The target was a 4Fe-4S dicluster domain-containing protein from Desulfovibrionaceae.

Target sequence: MSSTQLLPPGAGDKKRFLQNCIHCGKCVEACRFDALKITEGLNPMTAGTPYIDPEKAPCFLCMHCGPACPTGAISAIEQKDADMGAAFLDKNQCFTYLGAVICRTCFEKCPMRNTAIVLENGYLPVITDQCVGCGVCAYVCPRHAITLIPRERIHEKVRSEA

Starting minibinder: VSKRYMRLWKRYYARLKKRFGVDLYEVAEYYIKNNLKLSKKELRRYIKRRYPNVSDKIIDAVVSVIRKRKKYFQ

A model of the two together, with the target as the first chain:
């Protein structure tokens, strides 16, 4: 099982977020897409912490969780500043790049289509550097051709490739 | 209520008391003393009286934290 759990958009650094979260659940109540879940357990240090599992219910970037947060643990920000992670499309798995069928589901479902995902030559989906890593495209891809890397793991992956 | 749970709870929320001005352990003790039967309105009223300079947004969040943890206080 991958540890692809995400923090809410606007949470920023995990350490800072955990220092300011009071486990009130207001962000979960505000989420329009039921993407935010509550960590369960008896440990008061972790129980009640919000998270997103994009394989089960991705964030659609409604951005209501930030304004609902009473402590500022989740900041009120614009979609473009979410910085939840990054998505990567494997052209060797994508129906459209393989020439099997024209599929543009990742583009059509992306909350930031025409910015985070564009159509090259009118039909080839391209994930741009404007992607904030919400996970919708990975969730909806029928070929599972898109890998989502959470914010915390992007720095680890960049180091290992350098 | 487990002494270990309340000790961990107190330790965690001590940091938040400094930042936000509400002692969640003290609020939990008040809720427990009232047999876990305070309504949202009653608990909110207590917190406002006890911590008059704390914002309504924080107070409402504290009410939520305390009431959602009712089963752990028994």
């Amino acid at each position: 099982m991958s540890s692809t759990q995400l923090l809410p958009p606007g949470a920023g650094d995990k350490k800072r977020f955990l220092q300011n979260c009071i486990h009130c659940g207001k962000c979960v109540e505000a989420c329009r897409f039921d993407a935010l879940k509550i960590t369960e357990g008896l440990n008061p240090m972790t129980a009640g912490t919000p998270y997103i599992d994009p394989e089960k219910a991705p964030c659609f970037l409604c951005m209501h969780c930030g304004p609902a947060c009473p402590t500022g643990a989740i900041s009120a920000i614009e979609q473009k500043d979410a910085d939840m992670g990054a998505a990567f499309l494997d052209k060797n798995q994508c129906f459209t790049y393989l020439g099997a069928v024209i599929c543009r589901t990742c583009f059509e479902k992306c909350p930031m289509r025409n910015t985070a995902i564009v159509l090259e030559n009118g039909y080839l989906p391209v994930i741009t550097d404007q992607c904030v890593g919400c996970g919708v495209c990975a969730y909806v891809c029928p070929r599972h051709a898109i890998t989502l890397i959470p914010r915390e793991r992007i720095h680890e992956k960049v180091r290992s490739e350098a | 209520v487990s002494k270990r749970y309340m000790r961990l709870w107190k330790r965690y929320y001590a940091r938040l008391k400094k930042r936000f001005g509400v002692d969640l352990y003290e609020v939990a003790e008040y809720y427990i003393k009232n047999n876990l039967k305070l309504s949202k309105k009653e608990l909110r009223r207590y917190i406002k009286r006890r911590y008059p300079n704390v914002s309504d947004k924080i107070i409402d969040a504290v009410v939520s934290v305390i009431r959602k943890r009712k089963k752990y206080f028994q």

Nothing here was measured: all structures and binding effects were predicted computationally.

The first mutant changed tyrosine 13 to glutamate and tyrosine 72 to leucine, and predicted binding was greatly reduced. From the binder's first and fourth helices, the tyrosines had hydrogen-bonded to the target backbone at Ile22 and Gly41, respectively. The mutant could not be placed reliably on the target, so losing those bonds was only a plausible cause. The starting design remained the incumbent, the best so far.

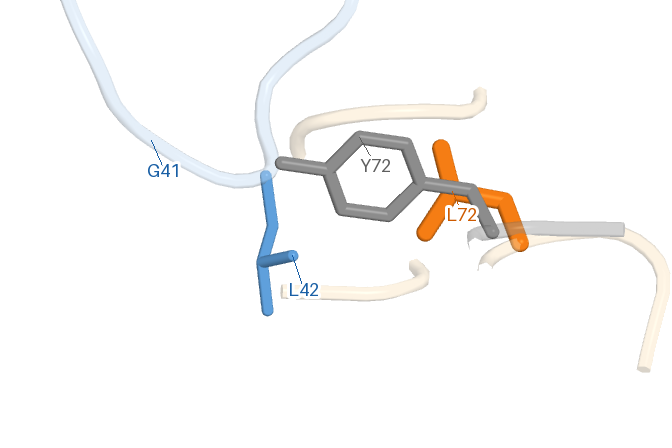
Tyrosine 72 to leucine, overlaid on the incumbent's pose, with the old side chain gray, the new one orange, and target Gly41 and Leu42 blue. These views use one predicted model apiece and draw its polar contacts as dashes; the discussion ignores those that don't recur across predictions.

Changing arginine 19 to asparagine and phenylalanine 20 to arginine was predicted to weaken binding sharply. In the first helix, Arg19 had hydrogen-bonded to target Asn20, while Phe20 lay against target Ile22 and Thr71. The new contacts were uncertain, but a charged group probably suited that largely nonpolar patch poorly.

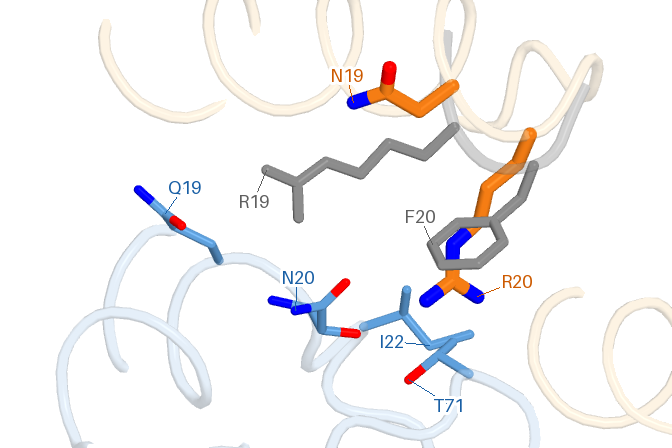
Arginine 19 to asparagine and phenylalanine 20 to arginine, overlaid on the incumbent's pose near target Asn20, Ile22 and Thr71.

With aspartate 60 to glutamate and alanine 61 to isoleucine in the fourth helix, the next mutant was expected to be a much weaker binder. Asp60 had only grazed target Lys26, whereas Ala61 nestled against target Cys24 and Pro70. Branched isoleucine may have overfilled that space, though no dependable model showed it.

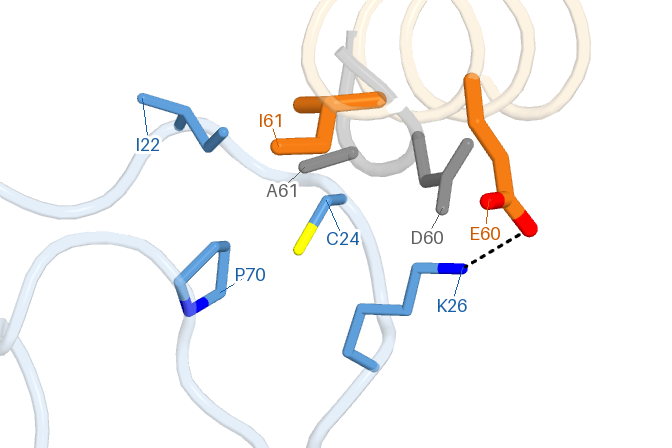
Aspartate 60 to glutamate and alanine 61 to isoleucine, near target Cys24, Lys26 and Pro70.

Aspartate 60 to proline with serine 64 to methionine reduced predicted binding. Ser64 had hydrogen-bonded to the backbone of target Cys24, using a hydroxyl that methionine lacks, and proline tends to disrupt helices. With the complex poorly defined, either edit could have been responsible.

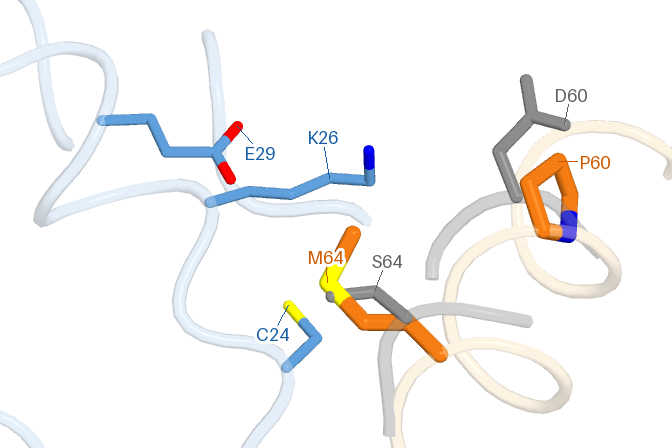
Aspartate 60 to proline and serine 64 to methionine, beside target Cys24, Lys26 and Glu29.

Pairing tyrosine 12 to phenylalanine with serine 64 to asparagine was predicted to weaken binding. Tyr12, in the first helix, had hydrogen-bonded to the target's His23 and Cys21 backbone. Phenylalanine kept the ring but dropped the hydroxyl, and asparagine may have disturbed serine's backbone bond. Neither new residue had a trustworthy placement.

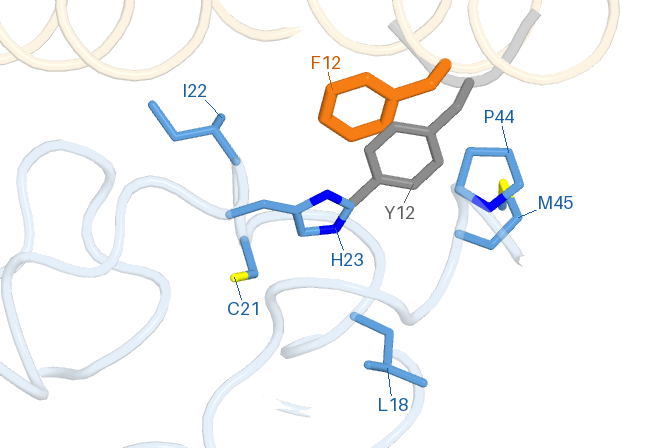
Tyrosine 12 to phenylalanine, among target Cys21, His23 and Met45.

After alanine 61 to arginine and arginine 69 to asparagine, predicted binding was much reduced. Arg69, in the fourth helix, had hydrogen-bonded to the target backbone at His23 and Ala47. The new arrangement was unresolved, but asparagine may have fallen short of those partners while arginine crowded alanine's niche.

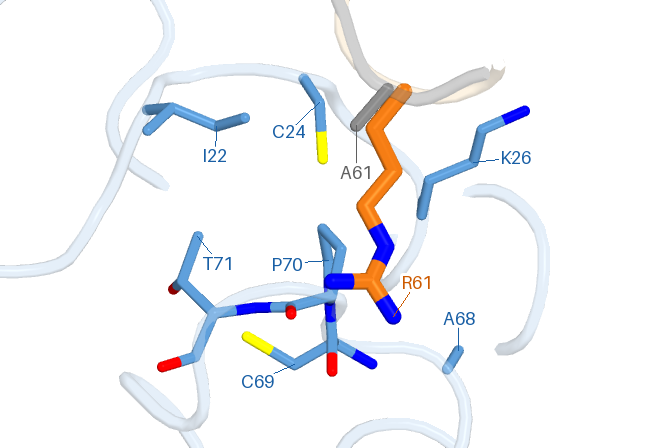
Alanine 61 to arginine, overlaid on the incumbent's pose near target Cys24 and Pro70.

A mutant carrying arginine 15 to glutamate and tyrosine 72 to methionine was expected to be a weaker binder. Arg15, in the first helix, had merely brushed target Gln19 and Met45. Tyr72 had rested on target Leu42 besides making its backbone bond, so it seemed the costlier loss, although the new contacts were unclear.

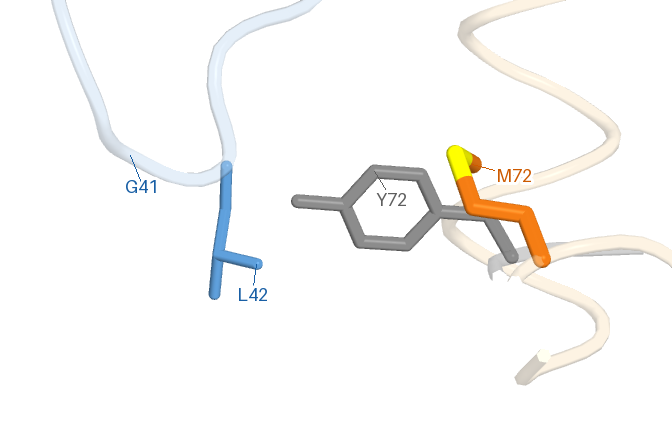
Tyrosine 72 to methionine, beside target Gly41 and Leu42.

Arginine 15 to lysine plus arginine 19 to glutamate reduced predicted binding. Lysine preserved the charge, but glutamate reversed it and could not donate a hydrogen bond to target Asn20 as arginine could. Without a reliable structure, that explanation stayed tentative.

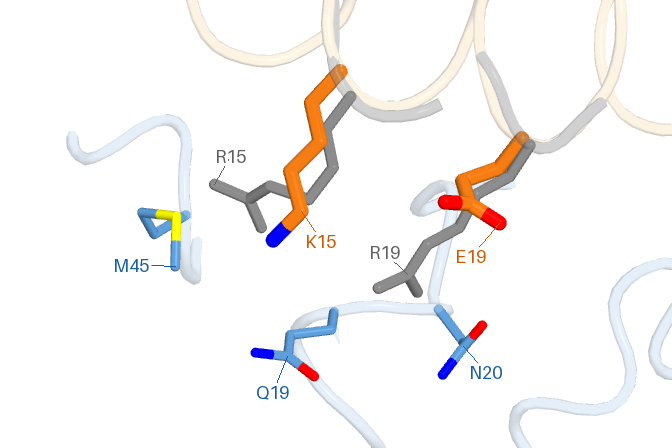
Arginine 15 to lysine and arginine 19 to glutamate, near target Gln19, Asn20 and Met45.

Tyrosine 12 to leucine and arginine 69 to leucine were together predicted to weaken binding severely. Both original residues had hydrogen-bonded to target His23, and leucine side chains cannot form such bonds. This suggested a need for polar partners there, though the mutant's position was uncertain.

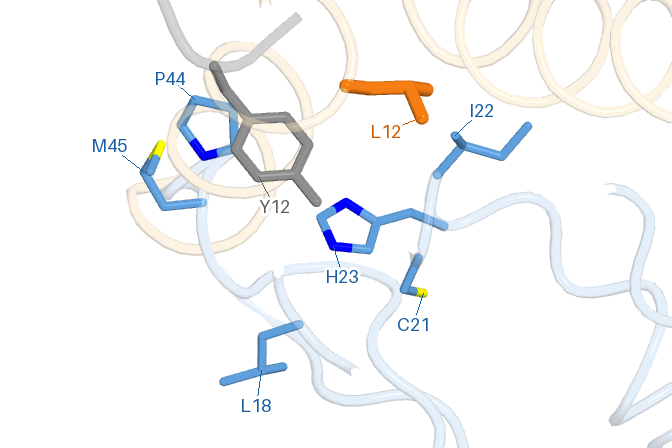
Tyrosine 12 to leucine, overlaid on the incumbent's pose near target Cys21, His23 and Met45.

Combining tyrosine 5 to lysine with alanine 61 to serine greatly reduced predicted binding. Tyr5, in the first helix, had leaned on target Pro44, as Ala61 did on target Pro70. No convincing complex emerged, but more polar side chains plausibly made poorer partners for these nonpolar rings.

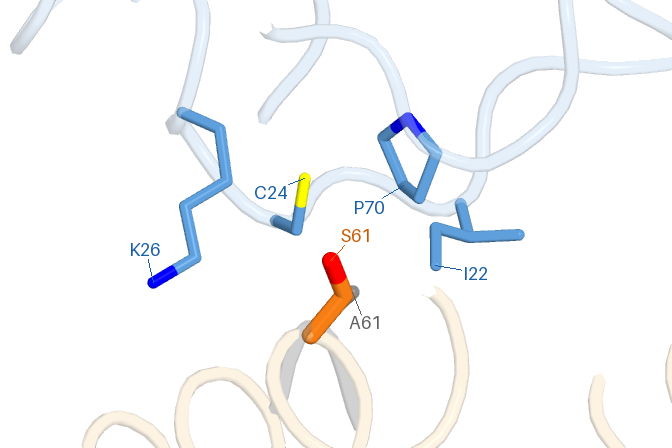
Alanine 61 to serine, beside target Cys24 and Pro70.

Tyrosine 12 to phenylalanine returned alongside arginine 69 to threonine, giving what was expected to be a far weaker binder. Removing the tyrosine hydroxyl and shortening residue 69 probably cost hydrogen bonds around target His23, though the model was too uncertain to confirm this.

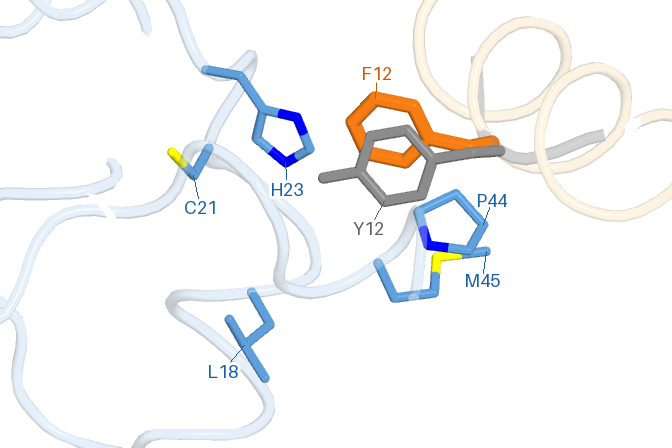
Tyrosine 12 to phenylalanine, with target Cys21, His23 and Pro44.

The edits tyrosine 5 to serine and lysine 68 to isoleucine were predicted to weaken binding substantially. Lys68, in the fourth helix, had formed a salt bridge with target Glu29 and a hydrogen bond to the target's Cys24 backbone. Isoleucine could supply neither, and serine offered little surface for target Pro44. Where they settled was unclear.

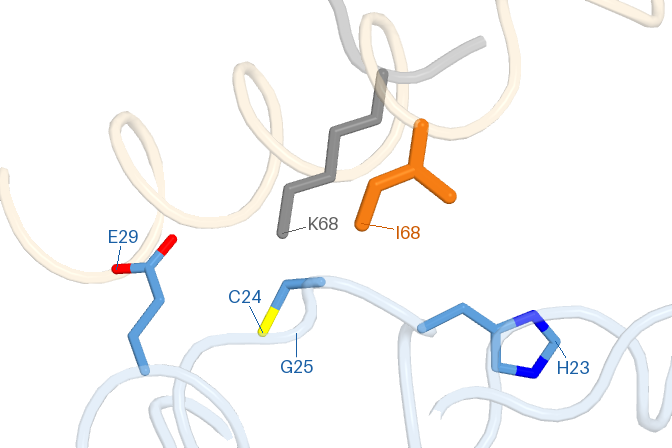
Lysine 68 to isoleucine, near target Cys24 and Glu29.

With leucine 16 to phenylalanine and tyrosine 31 to phenylalanine, predicted binding was sharply reduced. Leu16, in the first helix, had pressed against target Ile22, while Tyr31, in the second, had no consistent target contact. The mutant lacked a reliable placement, and the contacts did not explain the loss.

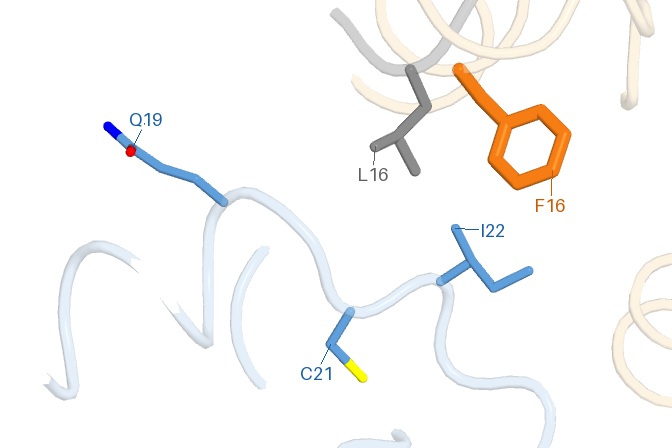
Leucine 16 to phenylalanine, near target Gln19, Cys21 and Ile22.

With tryptophan 9 to phenylalanine and leucine 16 to phenylalanine, predicted binding was improved, and this mutant became the incumbent. In the first helix, Phe9 only skimmed target Pro44, where tryptophan had packed. Phe16 kept the contact with target Ile22, and binder Tyr13 now packed there too, perhaps enclosing that hydrophobic side chain better. Since the previous mutant also carried Phe16, the accompanying edit evidently mattered.

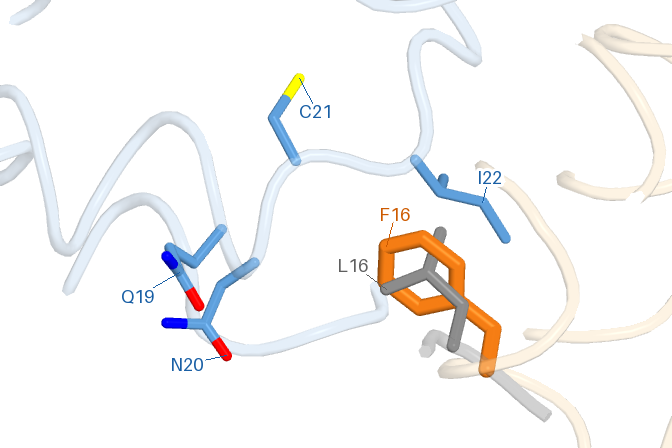
Leucine 16 to phenylalanine, near target Gln19, Asn20, Cys21 and Ile22.

On that background, tyrosine 12 to methionine and serine 64 to aspartate were predicted to strengthen binding, and both were kept. Met12 gave up tyrosine's hydrogen bonds and lay against target Pro44 and Met45. Binder Tyr13 gained packing and a hydrogen bond with target His23, possibly compensating, and binder Leu8 reached target Met45. Asp64 traded serine's contacts with target Cys24 for a salt bridge to target Lys26, despite the nearby negative charge of target Glu29.

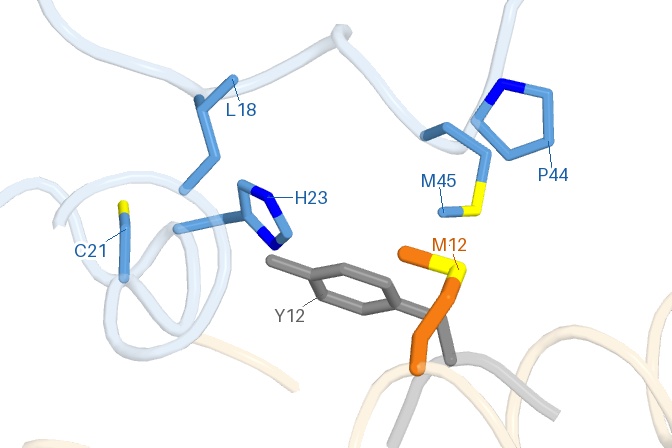
Tyrosine 12 to methionine, among target His23, Pro44 and Met45.

Tyrosine 13 to glutamine with arginine 15 to serine left predicted binding far below the new incumbent's. Tyr13 had packed and hydrogen-bonded with target Ile22 and His23, and Arg15 by then rested against target Gln19. The new geometry was uncertain, but glutamine probably could not replace the ring's broad surface.

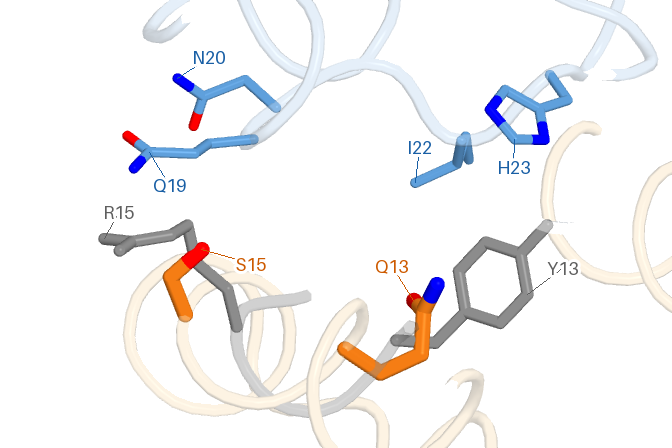
Tyrosine 13 to glutamine and arginine 15 to serine, near target Gln19, Ile22 and His23.

The mutant with arginine 15 to tyrosine and tyrosine 72 to leucine was expected to be a much weaker binder. In the incumbent, Tyr72 touched target Pro44 and bonded to the target's Gly41 backbone. No dependable structure resulted, but every replacement of Tyr72 had removed its hydroxyl and accompanied a loss, always alongside another edit.

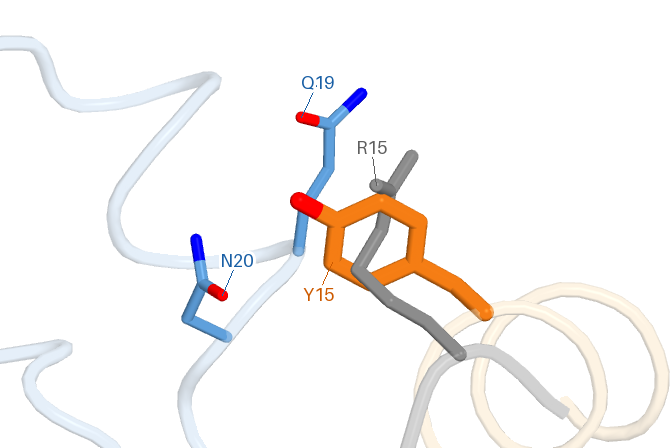
Arginine 15 to tyrosine, beside target Gln19 and Asn20.

Lysine 68 to arginine and arginine 69 to lysine improved predicted binding, and both joined the incumbent. Arg68 retained the bond to the target's Cys24 backbone, added one to its His23 backbone and lay against its Ile38. Lys69 preserved backbone bonds to target Pro44 and Ala47 and took over packing and hydrogen bonding with target His23 from binder Tyr13. Net charge was unchanged, so side-chain shape and reach probably made the difference.

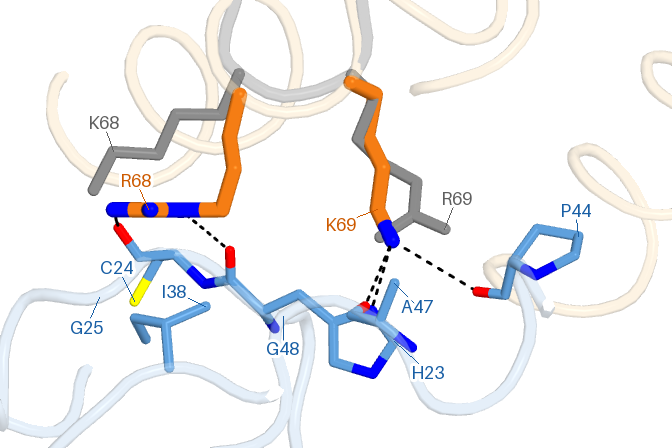
Lysine 68 to arginine and arginine 69 to lysine, among target His23, Cys24, Ile38, Pro44 and Ala47.

Aspartate 64 to serine with valine 65 to asparagine was predicted to weaken binding greatly. Ser64 touched target Cys24 but lost the salt bridge to target Lys26. Next along the fourth helix, Asn65 exchanged valine's packing against target Ile22 and Cys24 for a bond to the Ile22 backbone. Binder Met12 shifted toward target Ile22 and His23, while binder Tyr5 and Leu8 lost contact with target Pro44 and Met45, respectively. The new contacts apparently did not repay those lost.

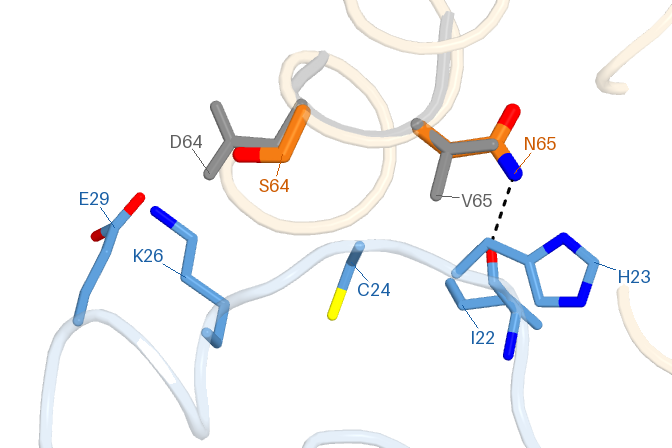
Aspartate 64 to serine and valine 65 to asparagine, near target Ile22, Cys24 and Lys26.

The best design therefore carried Phe9, Met12, Phe16, Asp64, Arg68 and Lys69. Its interface was modelled with confidence, and it was expected to be a far stronger binder than the starting design.

Final sequence: VSKRYMRLFKRMYARFKKRFGVDLYEVAEYYIKNNLKLSKKELRRYIKRRYPNVSDKIIDAVVDVIRRKKKYFQ

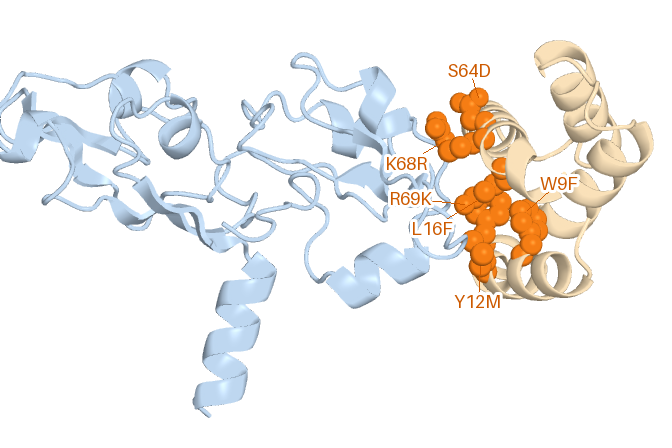
The final complex, with the target pale blue, the binder pale orange and the changed side chains as orange spheres.

Overall, the predictions favored hydrophobic packing and backbone-directed hydrogen bonds from the binder's first and fourth helices. In the first, Tyr5, Leu8 and Met12 supplied nonpolar surface for the target's Pro44 and Met45 patch, aromatic Tyr13, Phe16 and Phe20 covered its Ile22 and Thr71 patch, and Arg19 bonded to its Asn20. In the fourth, Lys57, Ile58, small Ala61 and nonpolar Val65 fitted the surface formed by target Pro70, Cys24 and Ile22.

The favored polar residues were an acid at binder position 64 facing target Lys26, long donors at 68 and 69 around target His23, lysine at 71 facing target Glu40, and tyrosines at 13 and 72 bonding to the target backbone. Because edits came in pairs, these preferences were inferences. The predictions argued against enlarging Ala61, making the hydrophobic contacts polar, replacing either of those tyrosines, or putting short, uncharged side chains at 68 and 69.